The target was the transcription activator, effector binding protein from Youngiibacter.

Target sequence: MAEISLKEIEEFPVLMIRRRTSLSGLKEAIGDGFMKIANYLEYLGESPGGAPYVAYYNNEMDDLDIEIGFPVVSPLPGQGTIHSSKVKAFTAVECLYKGPYSKFSEIYGEMMKWMEYHDLSPAGAYYETYLNSPGEIPESELLTLIRISVK

Starting binder sequence: MSLMEMLEELKEAIKNGDDNVEELFEELWEAIKREIEEDDDAPAYTAEMIEVMKLYFKYKKEKQ

This is the structural model for those sequences.
């Protein structure tokens, strides 16, 4: 069961790739970004500080502005397209969803209803954190943390 | 009709103040839902859901 709540998210350090992509290129861009950062962390002998995420910013459907990243425990140096950065503190409507990705539209729909009821509106950043991996576990056991920045 | 074509139809209906705007929101959301259910790689559809959310909240605010 998904629980929707309002949270204050404190700033945290990341390694990330910020890039533009078309809608048709989005899946490949995300996978490539995750792989590059995971390989770089392994090269450094470091573990990620948390699960990988994608952030969606103000986007045109043919020119999406995304951030692909991993939290880190302490700041690490960047390399090439991988940048040492931070996710600044923000207020979010948050949902920890357990279940198949095929039901995302239902979860986002419930979050929209919740936000409307509480007189909240999107502030321009949308985060999905993939707490475990598809392909190795049943879809019913997937965990996705969804955060919508609000104002 | 593709999701992009439906999105453009919705944007035009909002601009023109058409009576069917809310119906078009529902139709587009249902079309996205069907695409996600047919394609187990739902993260590829987050961008479409976000665009509909942005339009919805803008539309509701302007209608107040």
């Amino acid at each position: 069961m998904a629980e929707i709540s309002l949270k204050e998210i404190e700033e945290f350090p990341v390694l990330m790739i910020r890039r533009r992509t078309s809608l048709s290129g989005l899946k490949e861009a995300i996978g490539d970004g995750f792989m590059k950062i995971a390989n770089y962390l392994e090269y450094l002998g470091e573990s990620p500080g948390g699960a990988p995420y994608v952030a969606y910013y103000n986007n045109e459907m043919d020119d999406l502005d995304i951030e692909i990243g991993f939290p880190v425990v302490s700041p690490l140096p960047g390399q090439g397209t991988i940048h040492s950065s931070k996710v600044k503190a923000f207020t979010a409507v948050e949902c920890l969803y357990k279940g198949p990705y095929s039901k995302f539209s239902e979860i986002y729909g419930e979050m929209m209803k919740w936000m409307e009821y509480h007189d909240l509106s999107p502030a321009g950043a949308y985060y999905e954190t993939y707490l475990n991996s598809p392909g190795e576990i049943p879809e019913s056991e997937l965990l996705t943390l969804i955060r919508i920045s609000v104002k | 009709m593709s999701l992009m074509e439906m999105l453009e139809e919705l944007k035009e209906a909002i601009k023109n103040g058409d009576d069917n705007v809310e119906e078009l929101f529902e139709e587009l959301w249902e079309a996205i839902k069907r695409e996600i259910e047919e394609d187990d790689d739902a993260p590829a559809y987050t961008a479409e859901m976000i665009e509909v959310m942005k339009l919805y909240f803008k539309y509701k605010k302007e209608k107040q």

All structures and changes in binding described here were predicted computationally, and none was confirmed by measurement.

## Design 1: I50→V

The I50→V variant was predicted to bind far less tightly than the reference, meaning the best design so far, here the starting binder. I50, in the binder's third helix, had packed against target Y56 and Y126, but the variant could not be placed reliably. Valine is one carbon shorter and may have failed to fill the space beside these rings.

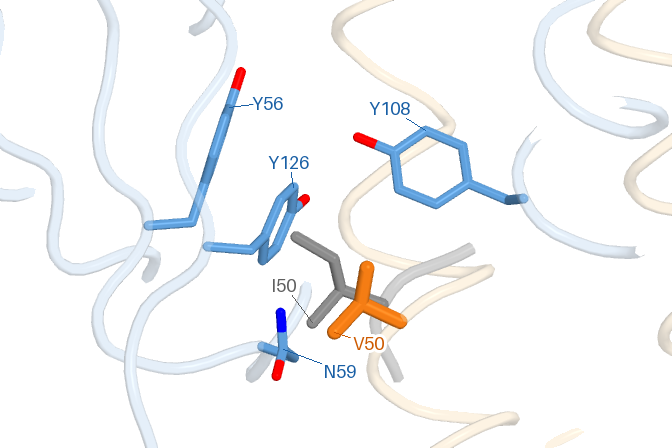
I50→V near target Y56 and Y126, with the old side chain in gray, the new one in orange and target residues in blue. Only one of the repeated predictions is pictured each time, with dashes for its possible hydrogen bonds; a bond that most other predictions lack is treated as absent in the text.

## Design 2: T46→S

When T46→S was introduced, the modelled complex was weaker, and its geometry was uncertain. T46, in the third helix, had packed against target Y56 and E128 and hydrogen-bonded to the latter. Serine retains the hydroxyl but lacks the methyl group, suggesting that packing mattered alongside hydrogen bonding.

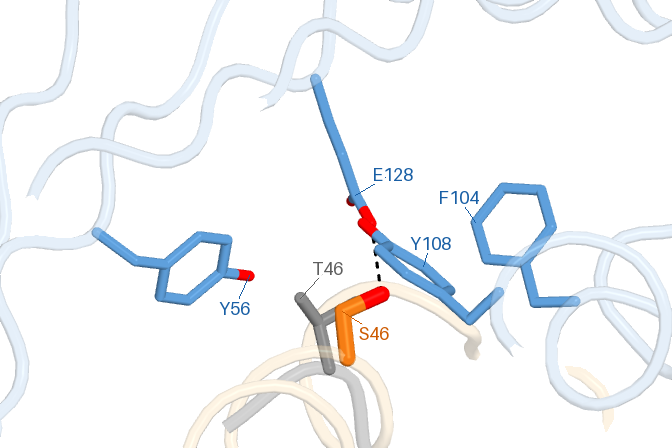
T46→S with target Y56, F104, Y108 and E128.

## Design 3: K33→R

After K33→R, the binder was expected to bind about as before. K33, in the second helix, had formed a salt bridge with target E106, whereas arginine lay against target S105. The salt bridge therefore seemed dispensable, although small contact shifts elsewhere may have compensated. The starting binder remained the reference.

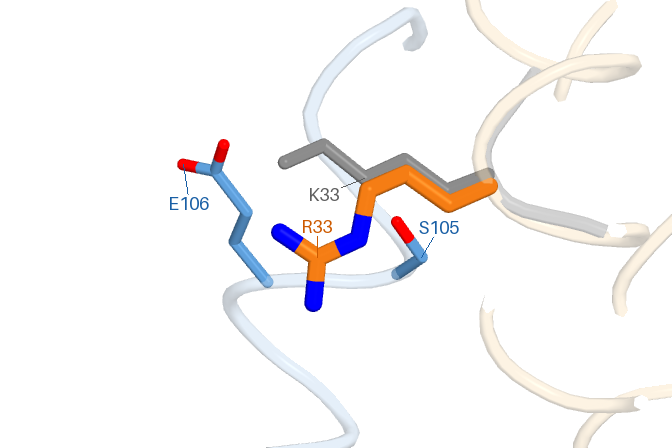
K33→R with target S105 and E106.

## Design 4: D40→P, A44→G and M53→F

The variant combining D40→P, A44→G and M53→F was predicted to bind far less tightly, with no dependable binding geometry. Binder loop residue D40 had lain near the like-charged target E139. In the third helix, A44 had grazed target L23 and L26, and M53 had packed against target Y108, M112, Y126 and I148. Proline could have constrained the loop, glycine loosened the helix or phenylalanine crowded its site, but these effects were not separated.

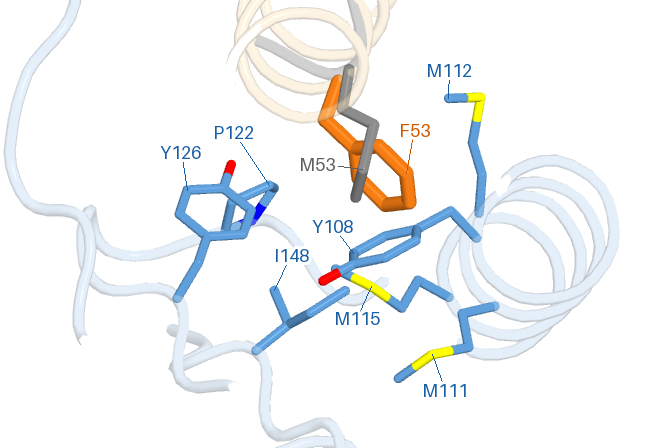
M53→F with target Y108, M112, Y126 and I148.

## Design 5: A44→V

When A44→V was introduced, the predicted complex was tighter. Alanine had only brushed target L23 and L26, while valine packed against L23. Binder P43 moved from target Y101 toward L26, and binder K33 and I36 gained contact with target S105. The larger nonpolar side chain may have seated the start of the third helix better. This design became the reference.

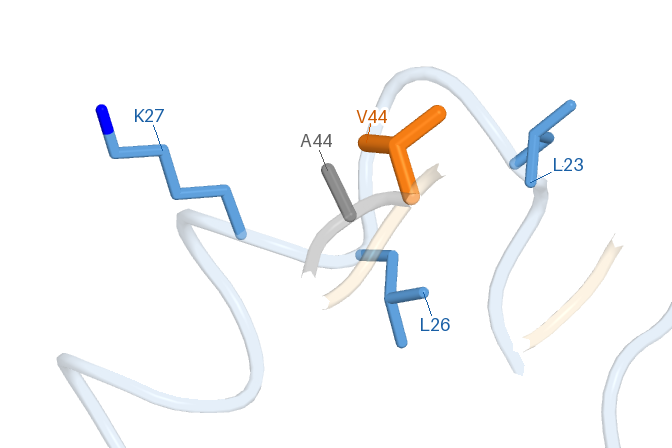
A44→V with target L23, L26 and K27.

## Design 6: E51→I

After E51→I, the binder was expected to bind far more loosely. E51, in the third helix, had rested against target M61, and isoleucine contacted both M61 and N59. Farther away, binder W29 lost its hydrogen bond to the target S105 backbone and its contact with G109, and binder I36 left S105. A branched hydrophobic residue may have suited this partly polar target loop poorly and shifted the binder. The substitution was dropped.

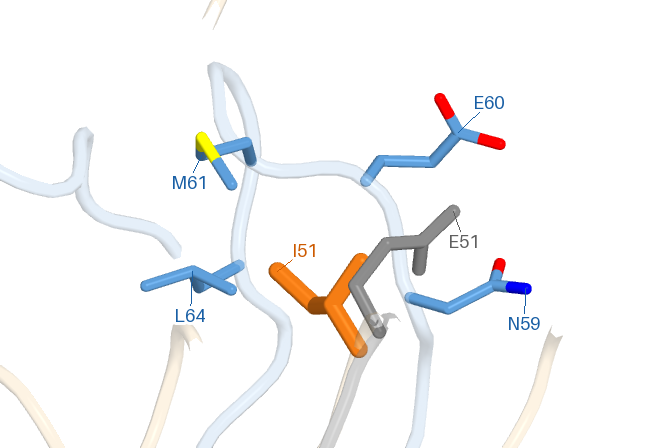
E51→I with target N59, E60, M61 and L64.

## Design 7: E37→T, P43→L and F57→N

The variant carrying E37→T, P43→L and F57→N was predicted to bind far less tightly and had no well-defined pose. Binder E37 had formed a salt bridge with target K103, and P43 had packed against target L26 and I30. Binder F57 had occupied a patch formed by target M112, M115, E116, S121 and P122. Losing that ring was a plausible cause, although the lost charge or the replaced proline could also have contributed.

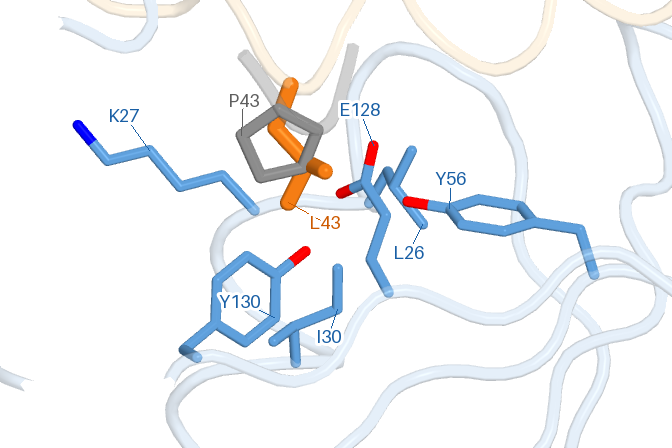
P43→L, superimposed on the earlier design's pose, with target L26, K27 and I30.

## Design 8: A47→V

When A47→V was introduced, the modelled complex was weaker. A47, in the third helix, had touched target L64, and valine also reached target L23, Y56 and M61. Despite this broader contact, binder W29 lost its hydrogen bond to target S105, and binder I36 shifted from S105 to F104. The added bulk may have wedged the helix out of its preferred position, so alanine was kept.

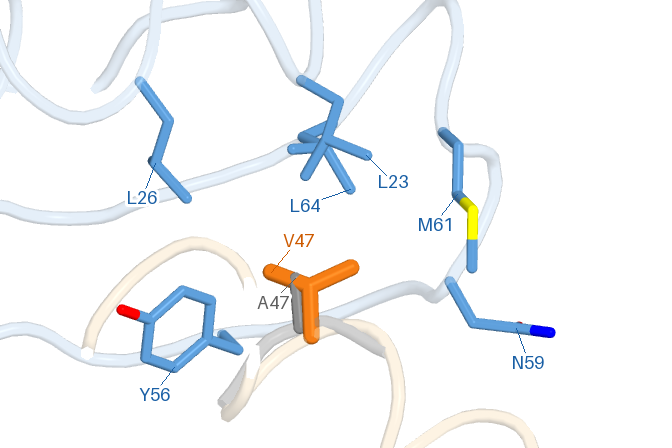
A47→V with target L23, Y56, M61 and L64.

## Design 9: F57→M

After F57→M, the binder was expected to bind far more loosely, and no reliable pose emerged. The ring of F57, late in the third helix, had covered the target patch around M112, M115 and P122. Methionine is also hydrophobic, so the result suggested a need for a broad, rigid side chain here.

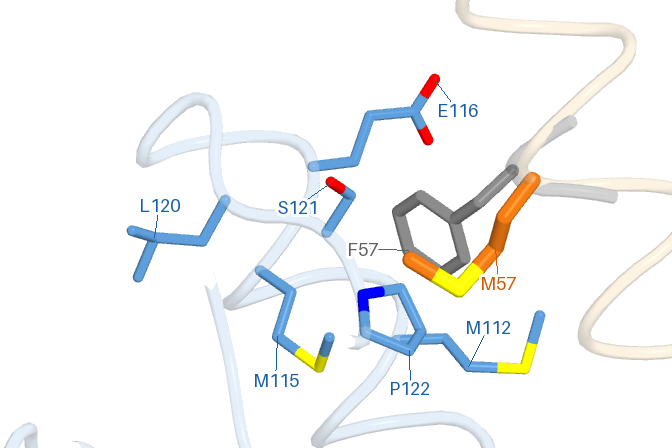
F57→M, superimposed on the earlier design's pose, with target M112, M115, E116 and P122.

## Design 10: M49→A

The M49→A variant was predicted to bind far less tightly than the reference and could not be positioned with confidence. M49 had extended from the third helix to target F104, S105 and Y108. Trimming it to a methyl group probably left a gap beside these aromatic residues.

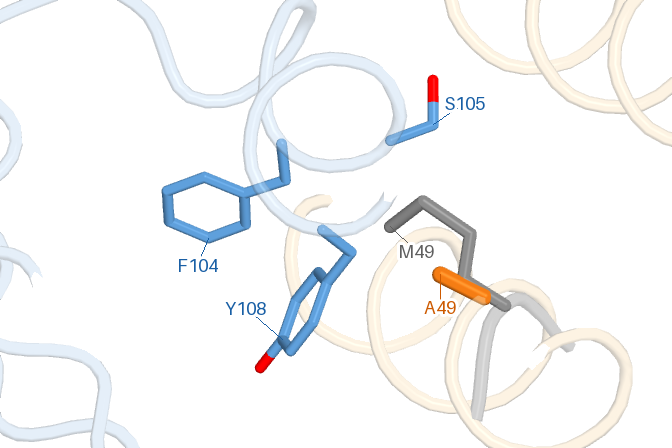
M49→A with target F104, S105 and Y108.

## Design 11: L7→I, E51→D and M53→D

When L7→I, E51→D and M53→D were introduced, the predicted complex was far weaker and its arrangement unresolved. Binder L7, in the first helix, had only skimmed target M61, on which binder E51 packed. Aspartate at binder position 53 brought a charge to the largely nonpolar site of target Y108, M112, Y126 and I148. That mismatch was a likely cost, but it was not tested alone.

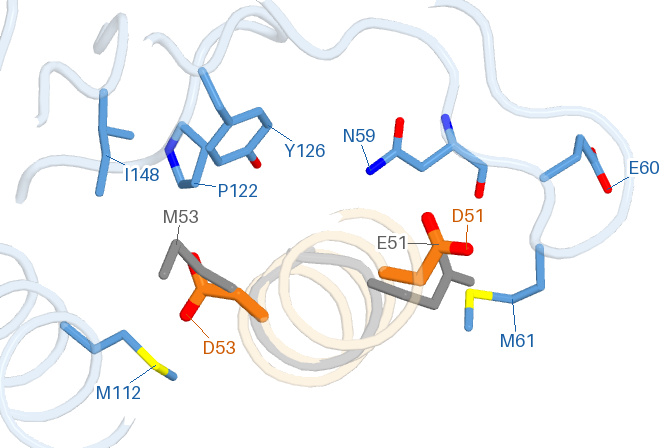
M53→D and E51→D, superimposed on the earlier design's pose, with target N59, M61, M112 and Y126.

## Design 12: I50→N

After I50→N, the binder was expected to bind far more loosely and again lacked a trustworthy pose. A polar amide replaced the hydrocarbon that had packed against target Y56 and Y126. Together with the valine result, this suggested that the site needed both the reach and the nonpolar character of isoleucine.

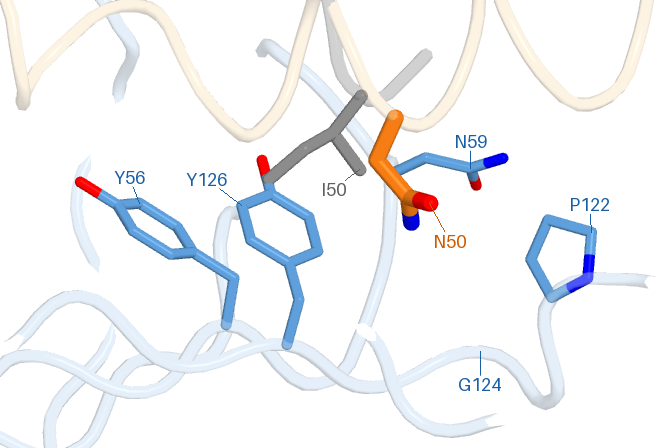
I50→N with target Y56, N59 and Y126.

## Design 13: L7→M, D40→M and K60→N

The variant with L7→M, D40→M and K60→N was predicted to bind less tightly. M7 made no consistent contact with the target. M40 removed the like-charge pairing with target E139 but also lost a hydrogen bond that D40 made to the target S102 backbone. N60, near the end of the third helix, gave up the salt bridge between K60 and target E116. Either polar loss may have mattered, as may the reduced contacts of binder W29 and P43.

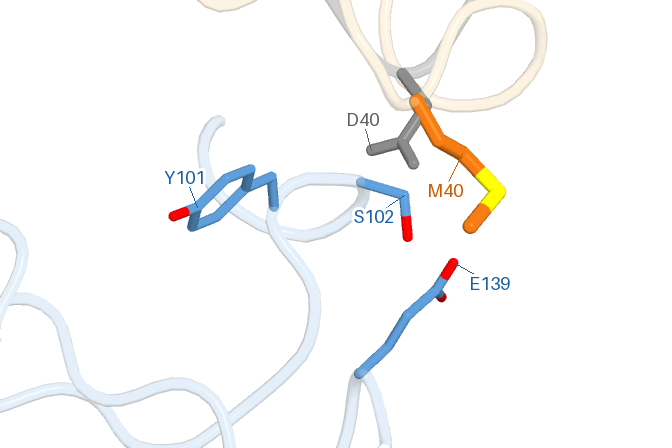
D40→M with target Y101, S102 and E139.

## Design 14: I36→L

When I36→L was introduced, the modelled complex was far tighter. I36, late in the second helix, had packed against target S102 and S105, and leucine kept these contacts while reaching target F104. Leucine branches farther from the backbone and favors helices more, either of which could have improved the fit. This design, which retained A44→V, became the reference.

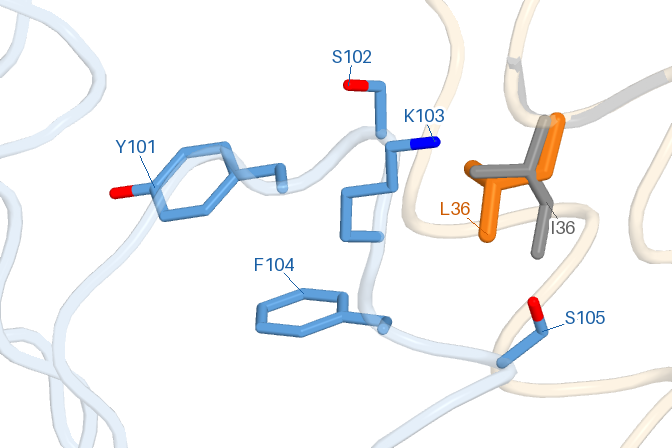
I36→L with target S102, F104 and S105.

## Design 15: P43→E, A47→K and F57→Q

After P43→E, A47→K and F57→Q, the binder was expected to bind far more loosely, and its placement was uncertain. Binder P43 had packed against target L26 and I30, A47 against target Y56 and L64, and F57 against the patch around target M115. Each substitution put a charged or polar group at a largely nonpolar contact, so any could have contributed.

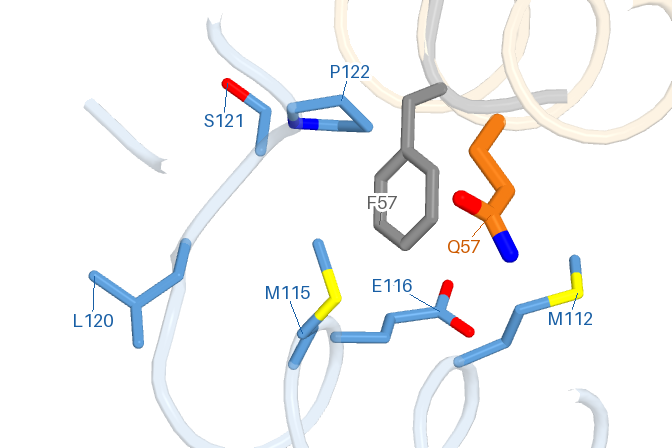
F57→Q, superimposed on the earlier design's pose, with target M112, M115, E116 and P122.

## Design 16: L36→N, V44→A and E51→K

The variant combining L36→N, V44→A and E51→K was predicted to bind far less tightly. N36 exchanged leucine's packing on target F104 and S105 for hydrogen bonds to the backbone of target Y101, F104 and S105. A44 still touched target L23, while K51 left target M61 and hydrogen-bonded to the N59 backbone. The new bonds may not have repaid the lost nonpolar packing and the cost of removing water from polar groups. No single substitution could be held responsible.

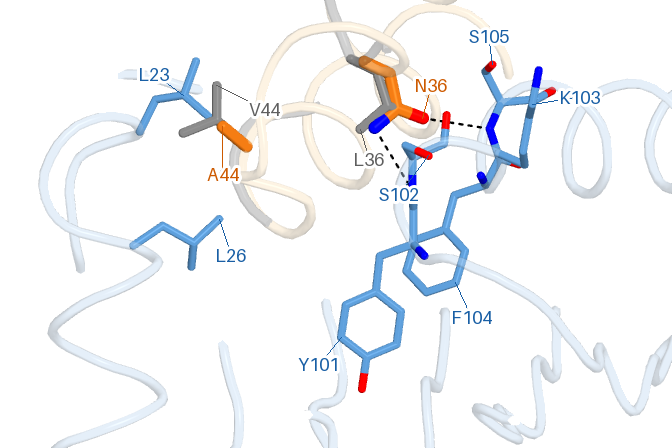
L36→N and V44→A with target L23, Y101, F104 and S105.

## Design 17: K33→A, E48→F and M53→I

When K33→A, E48→F and M53→I were introduced, the predicted complex was tighter. A33 kept little of lysine's contact with target S105. In the third helix, F48 packed against target L23 and M61, which glutamate had scarcely reached. I53 contacted target Y108 as well as M112 and Y126, the partners of M53 in the reference, and binder E51 gained a hydrogen bond to target N58. Better nonpolar coverage was a plausible explanation, though individual contributions were unknown. All three substitutions entered the new reference.

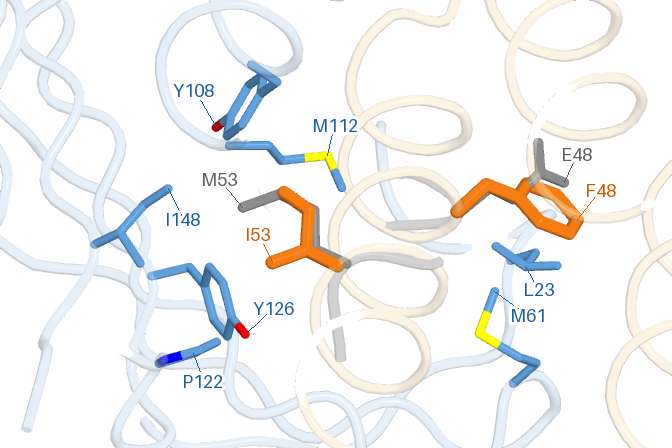
M53→I and E48→F with target L23, M61, Y108, M112 and Y126.

## Design 18: T46→A, M49→E and K60→R

After T46→A, M49→E and K60→R, the binder was expected to bind far more loosely. A46 lost the hydrogen bond to target E128 and most of its packing there and on target Y56. E49 hydrogen-bonded to target S105 but lost F104 and placed a charge beside Y108. R60 preserved the salt bridge with target E116. Earlier single substitutions pointed to positions 46 and 49 as the likelier causes, and the reference was unchanged.

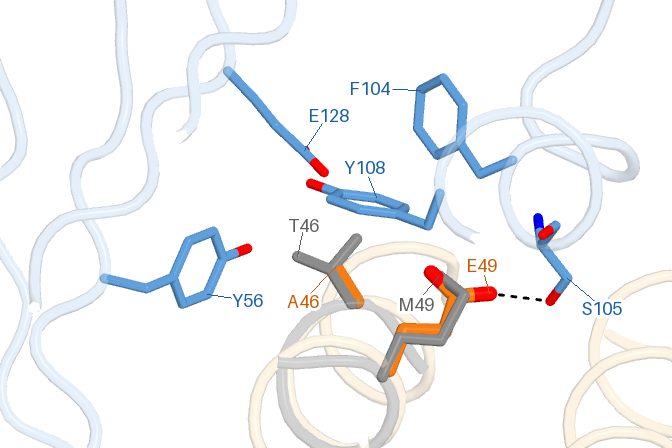
M49→E and T46→A with target Y56, F104, S105, Y108 and E128.

## What the predictions favored

Design 17 was the best overall and was predicted, with a confidently modelled interface, to bind far more tightly than the starting binder. It carried K33→A, I36→L, A44→V, E48→F and M53→I.

Final binder sequence: MSLMEMLEELKEAIKNGDDNVEELFEELWEAIARELEEDDDAPVYTAFMIEVIKLYFKYKKEKQ

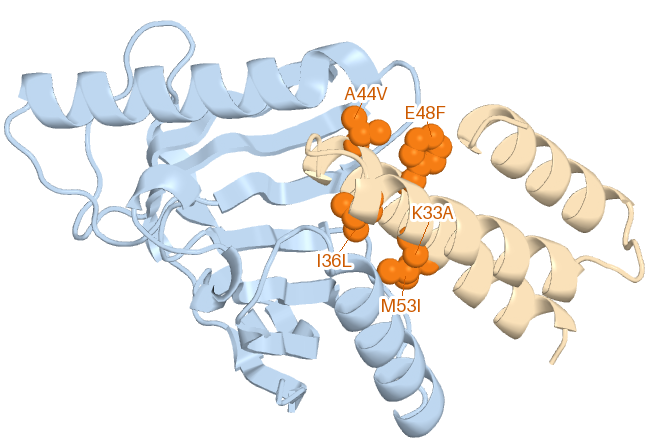
The final complex, with the target in pale blue, the binder in pale orange and side chains that differ from the start as orange spheres.

The predictions favored closely fitted nonpolar side chains along the binder's third helix: M49 against target F104 and Y108, I50 against target Y56 and Y126, and the aromatic F57 against target M112, M115 and P122. They also favored valine at binder position 44, beside target L23, and leucine at position 36, reaching target F104 from the second helix. F48 and I53 were supported only as part of a combination. Binder W29 and Y56 lay against target M112 but were never varied.

Among polar residues, the predictions favored threonine at binder position 46, hydrogen-bonded to target E128, and glutamate at 51, beside target N58 and M61. A positive charge at binder position 60 paired with target E116, although its value was not isolated, while the charge at 33 appeared dispensable.

The changes to avoid were shortening binder residues 46, 49 or 50, enlarging A47, removing the ring of F57, and placing polar or charged groups in the nonpolar sites. Added contacts or hydrogen bonds did not by themselves bring tighter predicted binding.